The starting design is a 76-residue minibinder modelled against an EthD domain-containing protein from bacteria. It lays its second and third helices, with the loop between them, across a surface formed by helices, strands and loops of the target. Every structure and effect described here is computed, and none comes from a binding measurement.

Target sequence: MIKLSILMVRKAGMSYEDFAEHWGTIHAETVAAQPSHKKYIRRYIRNHRTPDVLPGAMQSGLDGIAEIWYDSIEDVKAFFPSPHYRNNVIHDEMTFMDRQKCELIFTTDLKVIS

Starting binder sequence: MSEIERIARELLAQFDEGERRGESPLSIWFQTEPPDTPTGLEALFILLDEVAAHDPDDYAGVKASFRRRIAEEAAR

Predicted structure:
């Protein structure tokens, strides 16, 4: 199992509140609308930014983190060319995400056994 | 030069920049910005097909096959 994390940056000129509402409502519905979402995606977590800070800590410029679990990198490579992503999801992303600034990272879980 | 060939040149320039930054082809693809038109998206998804079809370190192969497919599409 592999996790894709998308480091979210909102579209220029958009308030955080509008970004968060769109991401959690319209975009969530768009992603969930097709059976192909269930075919490839095993888990999906939207991590919304909170206003909390540690005094003296550097603040990230990111607006949130999308965490998406797939069985393998091959499922990721199959999901993105899918008709639902191509015809629907990417169009919605272009309305609220600055895709050029969104970084992608692939990780696996590390289990510590003591 | 056809519209799709013009767009493909712009996408390849963004791909080259991502390669210089050391980013993977799939990450570069996600960050590549086409015109939001049917032709722009067609070119973007042709690029994705080539990214998916090549080894993760074969930048040259992706670009060469992308150029070939764009030339074929422009000739149709």
């Amino acid at each position: 199992m592999i996790k894709l994390s998308i480091l979210m940056v909102r579209k220029a000129g958009m308030s955080y509140e509008d970004f968060a509402e769109h991401w959690g409502t319209i975009h969530a519905e768009t992603v969930a609308a097709q059976p192909s979402h269930k075919k490839y995606i095993r888990r999906y977590i939207r991590n919304h930014r909170t206003p909390d800070v540690l005094p003296g800590a550097m603040q990230s410029g990111l607006d949130g983190i999308a965490e998406i679990w797939y069985d393998s990198i091959e499922d990721v490579k199959a999901f993105f060319p899918s008709p639902h992503y191509r015809n629907n999801v990417i169009h919605d992303e272009m309305t609220f995400m600055d895709r050029q600034k969104c970084e992608l990272i692939f990780t696996t879980d590390l289990k510590v056994i003591s | 030069m056809s519209e799709i060939e013009r767009i493909a040149r712009e996408l390849l320039a963004q791909f080259d920049e991502g390669e210089r930054r050391g980013e993977s082809p799939l990450s570069i693809w996600f960050q590549t910005e086409p015109p939001d038109t049917p032709t722009g998206l067609e070119a973007l998804f042709i690029l994705l097909d080539e990214v998916a079809a090549h080894d993760p370190d074969d930048y040259a192969g992706v670009k060469a096959s992308f150029r070939r497919r764009i030339a074929e599409e422009a000739a149709r």

On the binder's second helix, Phe30 sits among target residues Phe80, Met97, Arg99 and Leu104 and makes a backbone hydrogen bond to Arg99. Nearby, Leu26 meets the target's Phe106, Trp29 meets its Tyr85, and Gln31 hydrogen-bonds to the backbone of its Cys102. The binder's Gln14, Gln31 and Glu33 gather around target Gln100, while Pro34 touches target Met94. From the third helix, Phe45 rests against the target's Tyr85, Arg86 and Ile90, Leu48 against its Phe80 and Pro81, and Ala52 against its Lys77. Each trial substitutes binder residues in the baseline, the best design so far, and is compared with it.

The predicted binding outcome for Leu41Ala, with the starting design as the point of comparison, is a large loss. Leu41, on the third helix, only grazes the target's His91 and Met94, yet with alanine there the binder cannot be placed reliably. Such light contact hardly explains the size of the effect. The leucine may also shield the interface from water or support the binder's own fold.

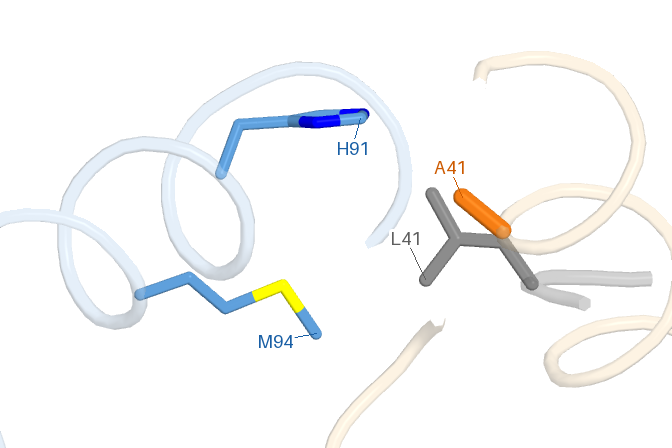
Leu41Ala, overlaid on the earlier pose near target His91 and Met94, with the old side chain in gray, the new one in orange and target residues in blue. In every panel, a dashed line is a polar contact in that particular model; a bond that most other predictions lack is treated as absent in the text.

Introducing Phe30Glu + Asp36His into the binder sharply decreases its predicted affinity, and no dependable binding mode remains. Asp36, in the loop, only brushes target His91 and Met94, whereas Phe30 occupies a largely nonpolar pocket. The cost of stripping water from a carboxylate to bury it there is the likelier cause, though the paired substitutions cannot be separated.

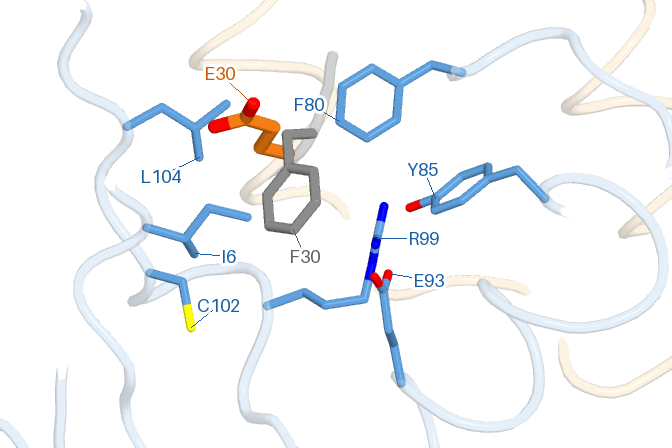
Phe30Glu, overlaid on the earlier pose among target Ile6, Phe80, Tyr85, Glu93, Arg99, Cys102 and Leu104.

When Glu33Leu + Asp57Ser is introduced, predicted binding is improved. Loop position 33 lies against target Gln100 both before and after, and position 57 has no lasting contact in either form. Leucine may cover the glutamine's methylene groups without the cost of partly burying a charge, but the contacts do not show which substitution helps. Both are carried into the new baseline.

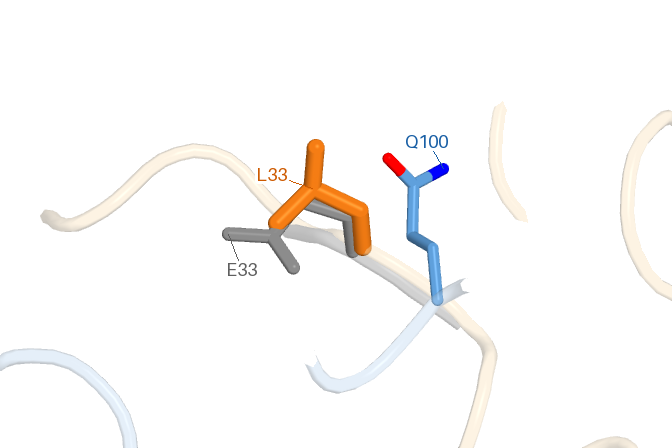
Glu33Leu beside target Gln100.

Consider Phe30Gln + Phe45Met. Relative to the baseline, predicted affinity is greatly lowered, and the placement of the binder becomes uncertain. In this baseline Phe30 also reaches target Ile6, Glu93 and Cys102, while Phe45 still lies on target Tyr85, Arg86 and Ile90. Each contacting helix thus trades a rigid ring for a flexible chain, which probably covers less surface and costs more to hold still.

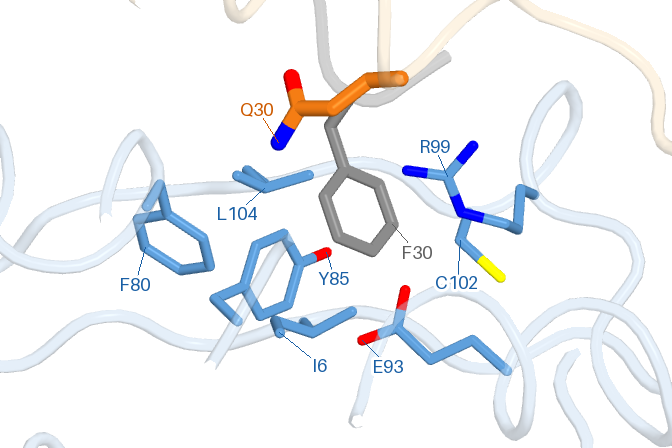
Phe30Gln among target Ile6, Phe80, Tyr85, Glu93, Arg99, Cys102 and Leu104.

For Phe30Asp + Leu33His, the computed binding verdict is much worse, with no trustworthy model of the complex. Aspartate is too short to fill the space Phe30 leaves and brings a charge toward target Ile6, Phe80 and Leu104. Histidine also replaces the leucine on target Gln100 with a more polar ring, so either substitution could contribute.

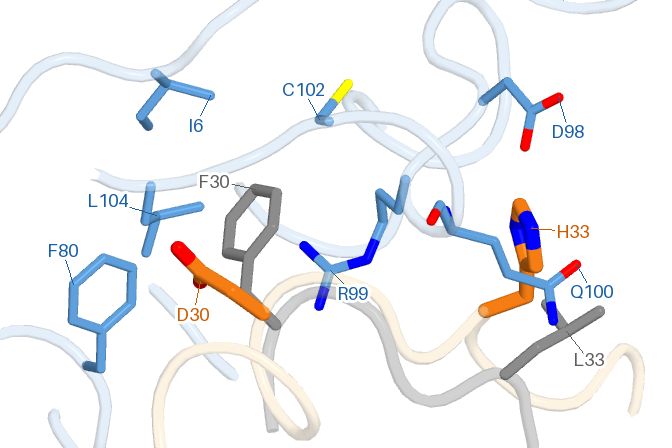
Phe30Asp and Leu33His, overlaid on the earlier pose with target Ile6, Phe80, Asp98, Arg99, Gln100, Cys102 and Leu104.

The predicted outcome for Phe30Ile + Leu48Trp, set against the baseline, is a heavy loss that leaves the binding mode unresolved. Isoleucine keeps position 30 nonpolar, but it is shorter than phenylalanine and branches near the backbone, so it may fit the pocket poorly. Tryptophan may in turn be too bulky where Leu48 meets target Phe80 and Pro81. Hydrophobic character at both sites is apparently not enough.

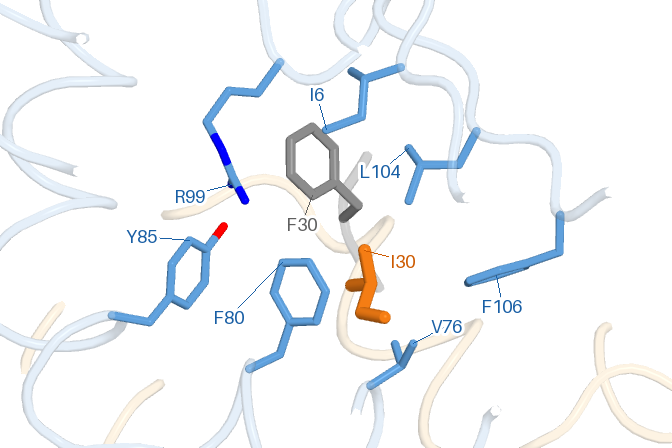
Phe30Ile among target Ile6, Val76, Phe80, Tyr85, Arg99, Leu104 and Phe106.

Introducing Leu33Val + Phe45Gln greatly decreases the modelled affinity, and the binder finds no convincing position on the target. Valine shortens the side chain that reaches target Gln100. Glutamine puts a polar amide where a ring lay against target Tyr85, Arg86 and Ile90, plausibly the more disruptive of the two changes.

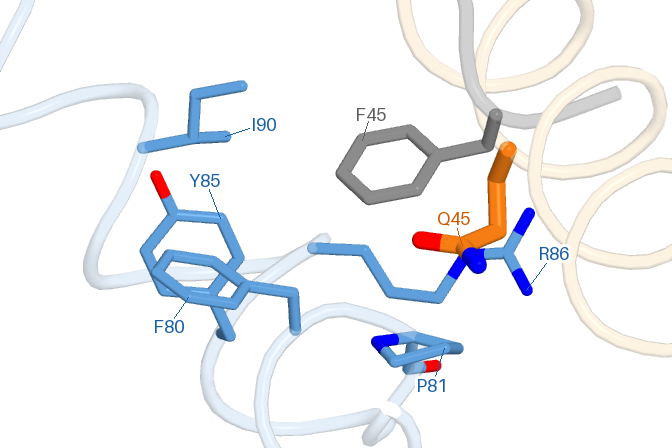
Phe45Gln, overlaid on the earlier pose by target Phe80, Pro81, Tyr85, Arg86 and Ile90.

When Pro34Asn + Phe45Trp is introduced, predicted binding is severely weakened. Trp45 keeps the same target partners as phenylalanine, and Asn34 reaches target Met94, which the proline does not steadily touch in this baseline. The binder's Leu26 also gains target Phe80, and its Ala52 and His54 form backbone hydrogen bonds with target Lys77. These added contacts do not explain the loss. Removing proline may loosen the loop, or the larger ring may sit awkwardly.

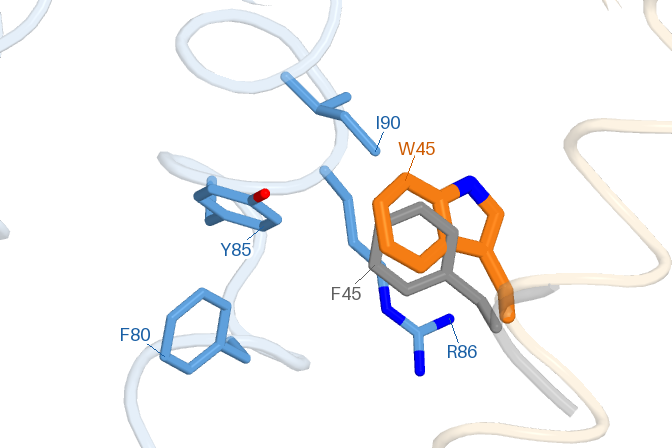
Phe45Trp with target Phe80, Tyr85, Arg86 and Ile90.

Consider Phe45Met + Ala52Trp. The affinity expected of this binder is lowered far below the baseline's, and its docking is unreliable. Methionine is nonpolar but lacks the flat face that Phe45 presents to target Tyr85, Arg86 and Ile90. Further along the helix, Ala52 lies against target Lys77, where tryptophan could push the two proteins apart.

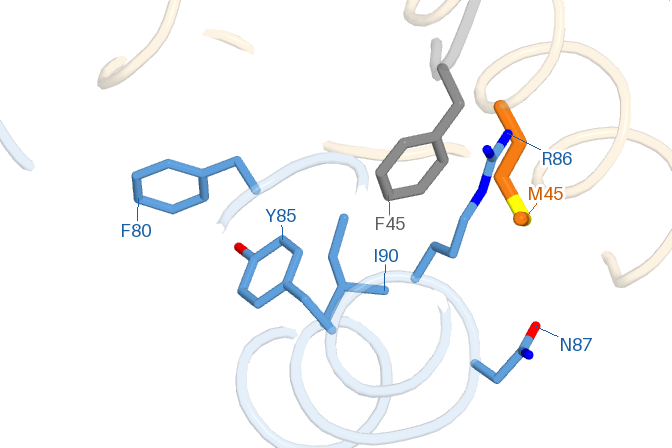
Phe45Met, overlaid on the earlier pose by target Phe80, Tyr85, Arg86, Asn87 and Ile90.

The predicted verdict on Ser27Thr + Trp29Tyr is that binding is worsened. Both serine and threonine at position 27, on the second helix, touch target Leu104 lightly. Trp29 rests on target Phe80 and Tyr85, whereas Tyr29 merely skims target Tyr85, Ile90 and Arg99, and the binder's Phe45 loses Tyr85 as well. A loosened aromatic cluster may outweigh the apparent benefits: binder Asp49 gains a salt bridge to target Arg86, His54 gains a backbone hydrogen bond with target Lys77, and Glu23 is no longer close to the like-charged Glu103 of the target.

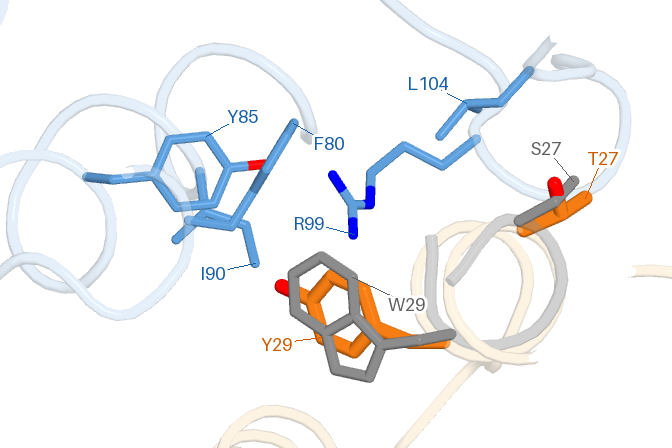
Trp29Tyr and Ser27Thr with target Phe80, Tyr85, Ile90, Arg99 and Leu104.

The computed binding outcome for Leu41Phe, compared with the baseline, is a gain. Where leucine made glancing contact with target His91 and Met94, phenylalanine settles against both and extends to Ile90. The binder's Phe45 picks up target Pro81, although Trp29 loses target Tyr85 and Phe30 loses target Glu93. This single substitution, read alongside Leu41Ala, suggests an underfilled patch that rewards more nonpolar surface. Phe41 joins the baseline.

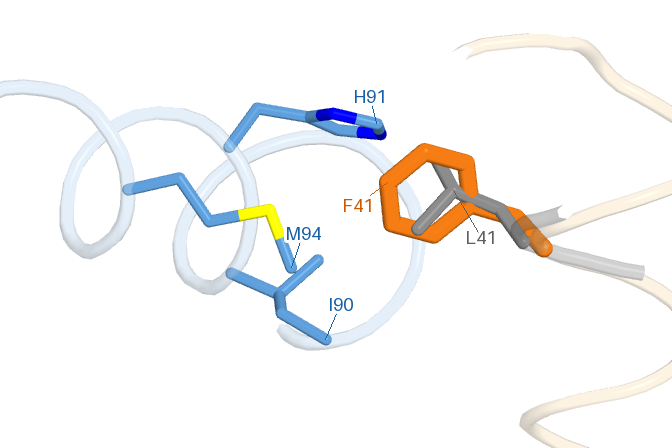
Leu41Phe with target Ile90, His91 and Met94.

Introducing Phe30Ala + Leu33His decreases predicted affinity steeply, and the complex can no longer be modelled with any assurance. A methyl group would leave most of the pocket between target Ile6, Phe80, Met97 and Leu104 empty. That is a plausible cause, but histidine again replaces the leucine on target Gln100 and may share the responsibility.

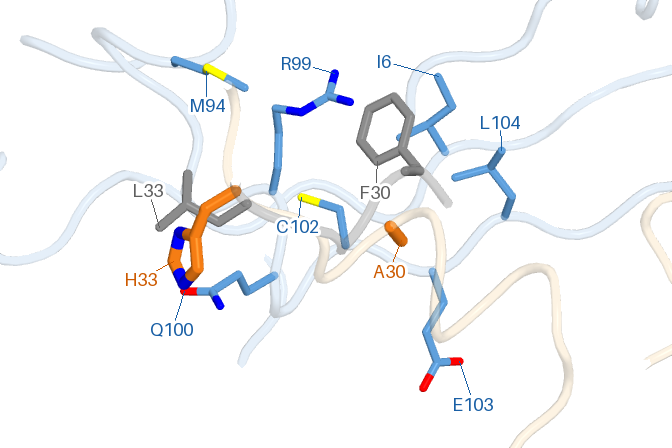
Phe30Ala and Leu33His, overlaid on the earlier pose with target Ile6, Met94, Arg99, Gln100, Cys102, Glu103 and Leu104.

When Phe45Trp + Asp49Asn is introduced, modelled binding is weakened. Position 49 makes only faint contact with target Pro81, as either acid or amide. Trp45 holds target Tyr85, Arg86 and Ile90 but gives up Pro81. Elsewhere, the binder's Phe30 exchanges target Ile6 for Glu93, Phe41 loses target Ile90, and Trp29 regains target Tyr85. The larger ring may be nudging its neighbors out of place, though the lost charge at position 49 could also matter.

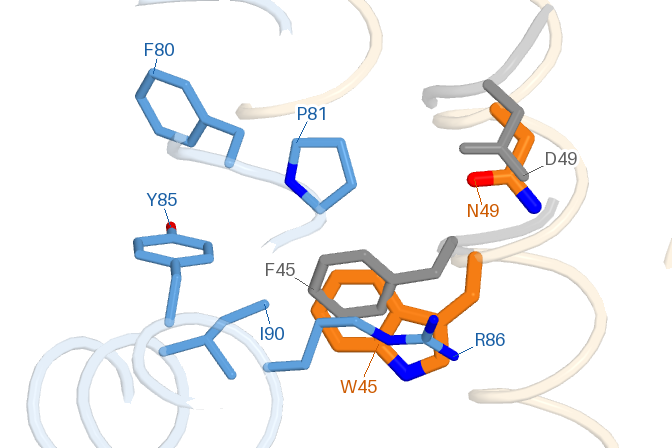
Phe45Trp and Asp49Asn with target Phe80, Pro81, Tyr85, Arg86 and Ile90.

Consider Glu23Asp + Leu48Phe. Relative to the baseline, predicted affinity is raised. Glu23, in a binder loop, lies near target Glu103, and the shorter aspartate withdraws from that like-charge encounter. Phe48 keeps the leucine's contacts with target Phe80 and Pro81 and adds Lys77, whose long aliphatic stem suits an aromatic face. Less repulsion and fuller coverage are both reasonable explanations, and both substitutions pass into the baseline.

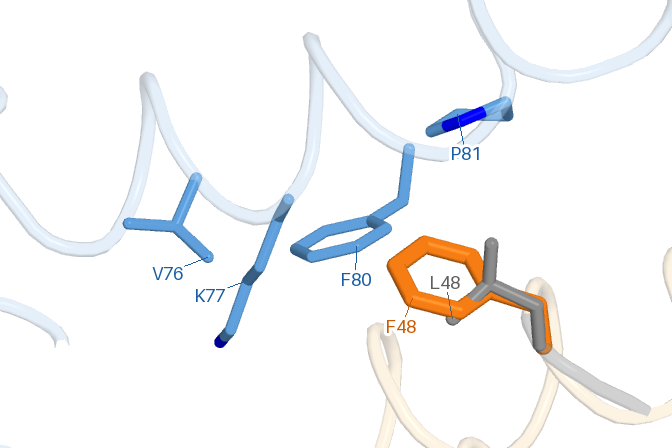
Leu48Phe with target Val76, Lys77, Phe80 and Pro81.

For Phe45Leu, the predicted binding verdict is far worse, and the binder's position is left undefined. Phe45 spans target Pro81, Tyr85, Arg86 and Ile90 in the baseline. Since this substitution stands alone and leucine is also hydrophobic, the result suggests that the site depends on the reach and flat shape of the phenyl ring.

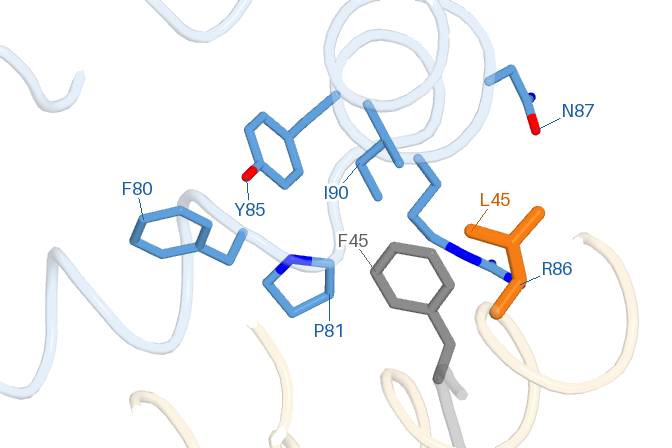
Phe45Leu with target Phe80, Pro81, Tyr85, Arg86, Asn87 and Ile90.

The expected outcome for Gln31Ile + Asp55Ala, against the baseline, is a large loss. Loop position 55 stays clear of the target in both forms. Ile31 retains target Gln100 and gains contact with Arg99, including a backbone hydrogen bond, but its side chain cannot replace the glutamine's bond to the backbone of target Cys102. The binder's Ser27 also loses its hydrogen bond to the backbone of target Leu104, and Phe30 loses Cys102, while Leu33 gains target Met94. The second helix appears to lose its polar hold on this stretch, although an indirect effect of Ala55 is not excluded.

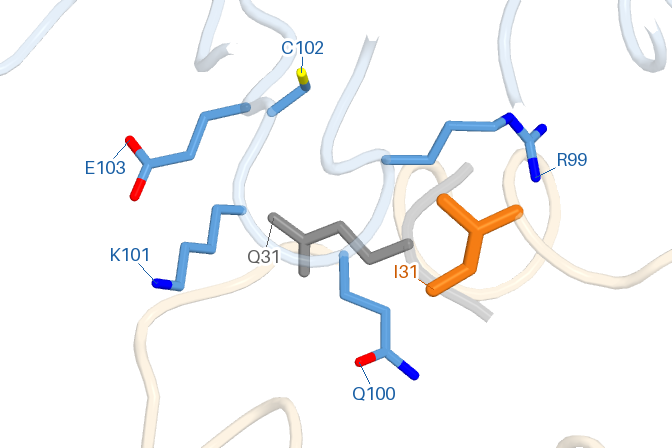
Gln31Ile with target Arg99, Gln100, Lys101, Cys102 and Glu103.

Introducing Gln31Ile + Phe45Leu strongly decreases computed affinity and yields no credible bound arrangement. The pair removes both the amide that bonds to target Cys102 and the ring that spans target Pro81 to Ile90. Phe45Leu alone already causes a large predicted loss, so this trial says little more about position 31.

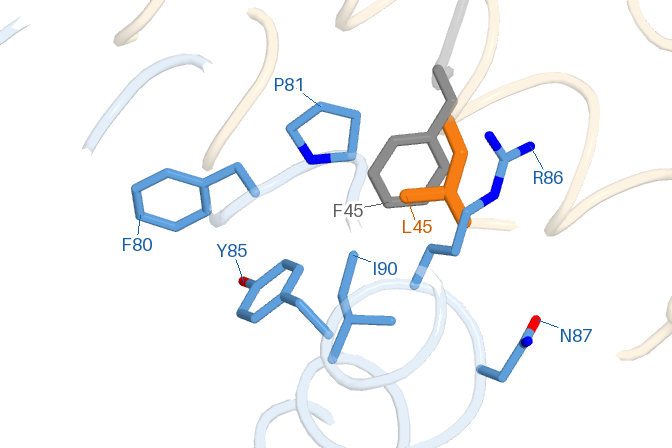
Phe45Leu, overlaid on the earlier pose by target Phe80, Pro81, Tyr85, Arg86, Asn87 and Ile90.

When Phe30Trp + Phe48Leu is introduced, predicted binding is greatly weakened, and the model cannot settle on a placement. Position 48 gives up the ring that reaches target Lys77, but earlier baselines sat on the target with leucine there. Suspicion therefore falls more on Trp30, which may be too large for the pocket lined by target Ile6, Phe80, Met97 and Leu104.

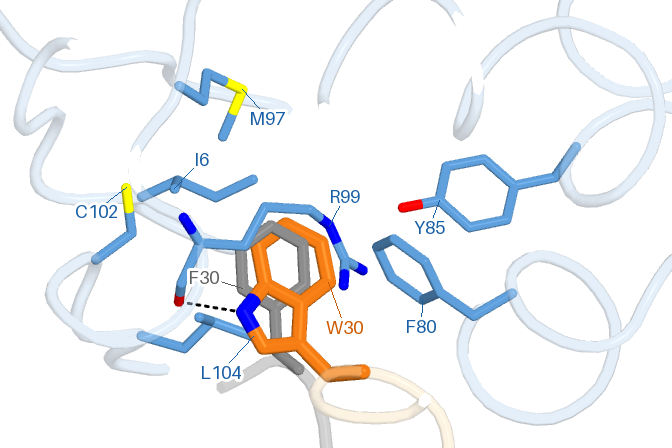
Phe30Trp among target Ile6, Phe80, Tyr85, Met97, Arg99, Cys102 and Leu104.

The best design overall carries Glu23Asp + Glu33Leu + Leu41Phe + Leu48Phe + Asp57Ser. It is predicted to bind far better than the starting design, and its interface is modelled with confidence.

Final binder sequence: MSEIERIARELLAQFDEGERRGDSPLSIWFQTLPPDTPTGFEALFILFDEVAAHDPSDYAGVKASFRRRIAEEAAR

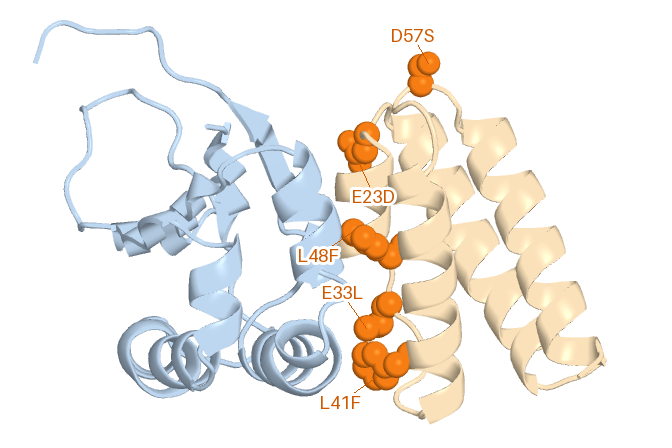
The whole final complex, with the target in pale blue, the binder in pale orange and the side chains that differ from the start as orange spheres.

The predictions favor a binder that presents well-fitted phenylalanine rings to this target. Phe30 fills the pocket around target Ile6, Phe80, Met97, Arg99, Cys102 and Leu104. Every variant that replaces it, whether with a charged, polar, smaller or larger residue, fares far worse, though each also carries a second substitution. On the third helix, Phe41 covers target Ile90, His91 and Met94, Phe45 covers Pro81, Tyr85, Arg86 and Ile90, and Phe48 covers Lys77, Phe80 and Pro81. The evidence is most direct at positions 41 and 45, where single substitutions put phenylalanine ahead of leucine.

Around these rings, the favored design keeps Trp29 on target Phe80, Leu26 on target Phe106, Leu33 on target Gln100 and a small Ala52 beside target Lys77. It also keeps polar side chains at Ser27 and Gln31, which hydrogen-bond to the target's backbone at Leu104 and Cys102. The predictions argue against shrinking positions 41 and 45, placing charged or polar groups at the aromatic sites, and giving up the amide at position 31. More tentatively, they discourage a long acidic side chain near target Glu103 and tryptophan at positions 30, 45, 48 or 52, where more bulk does not appear to bring a better fit.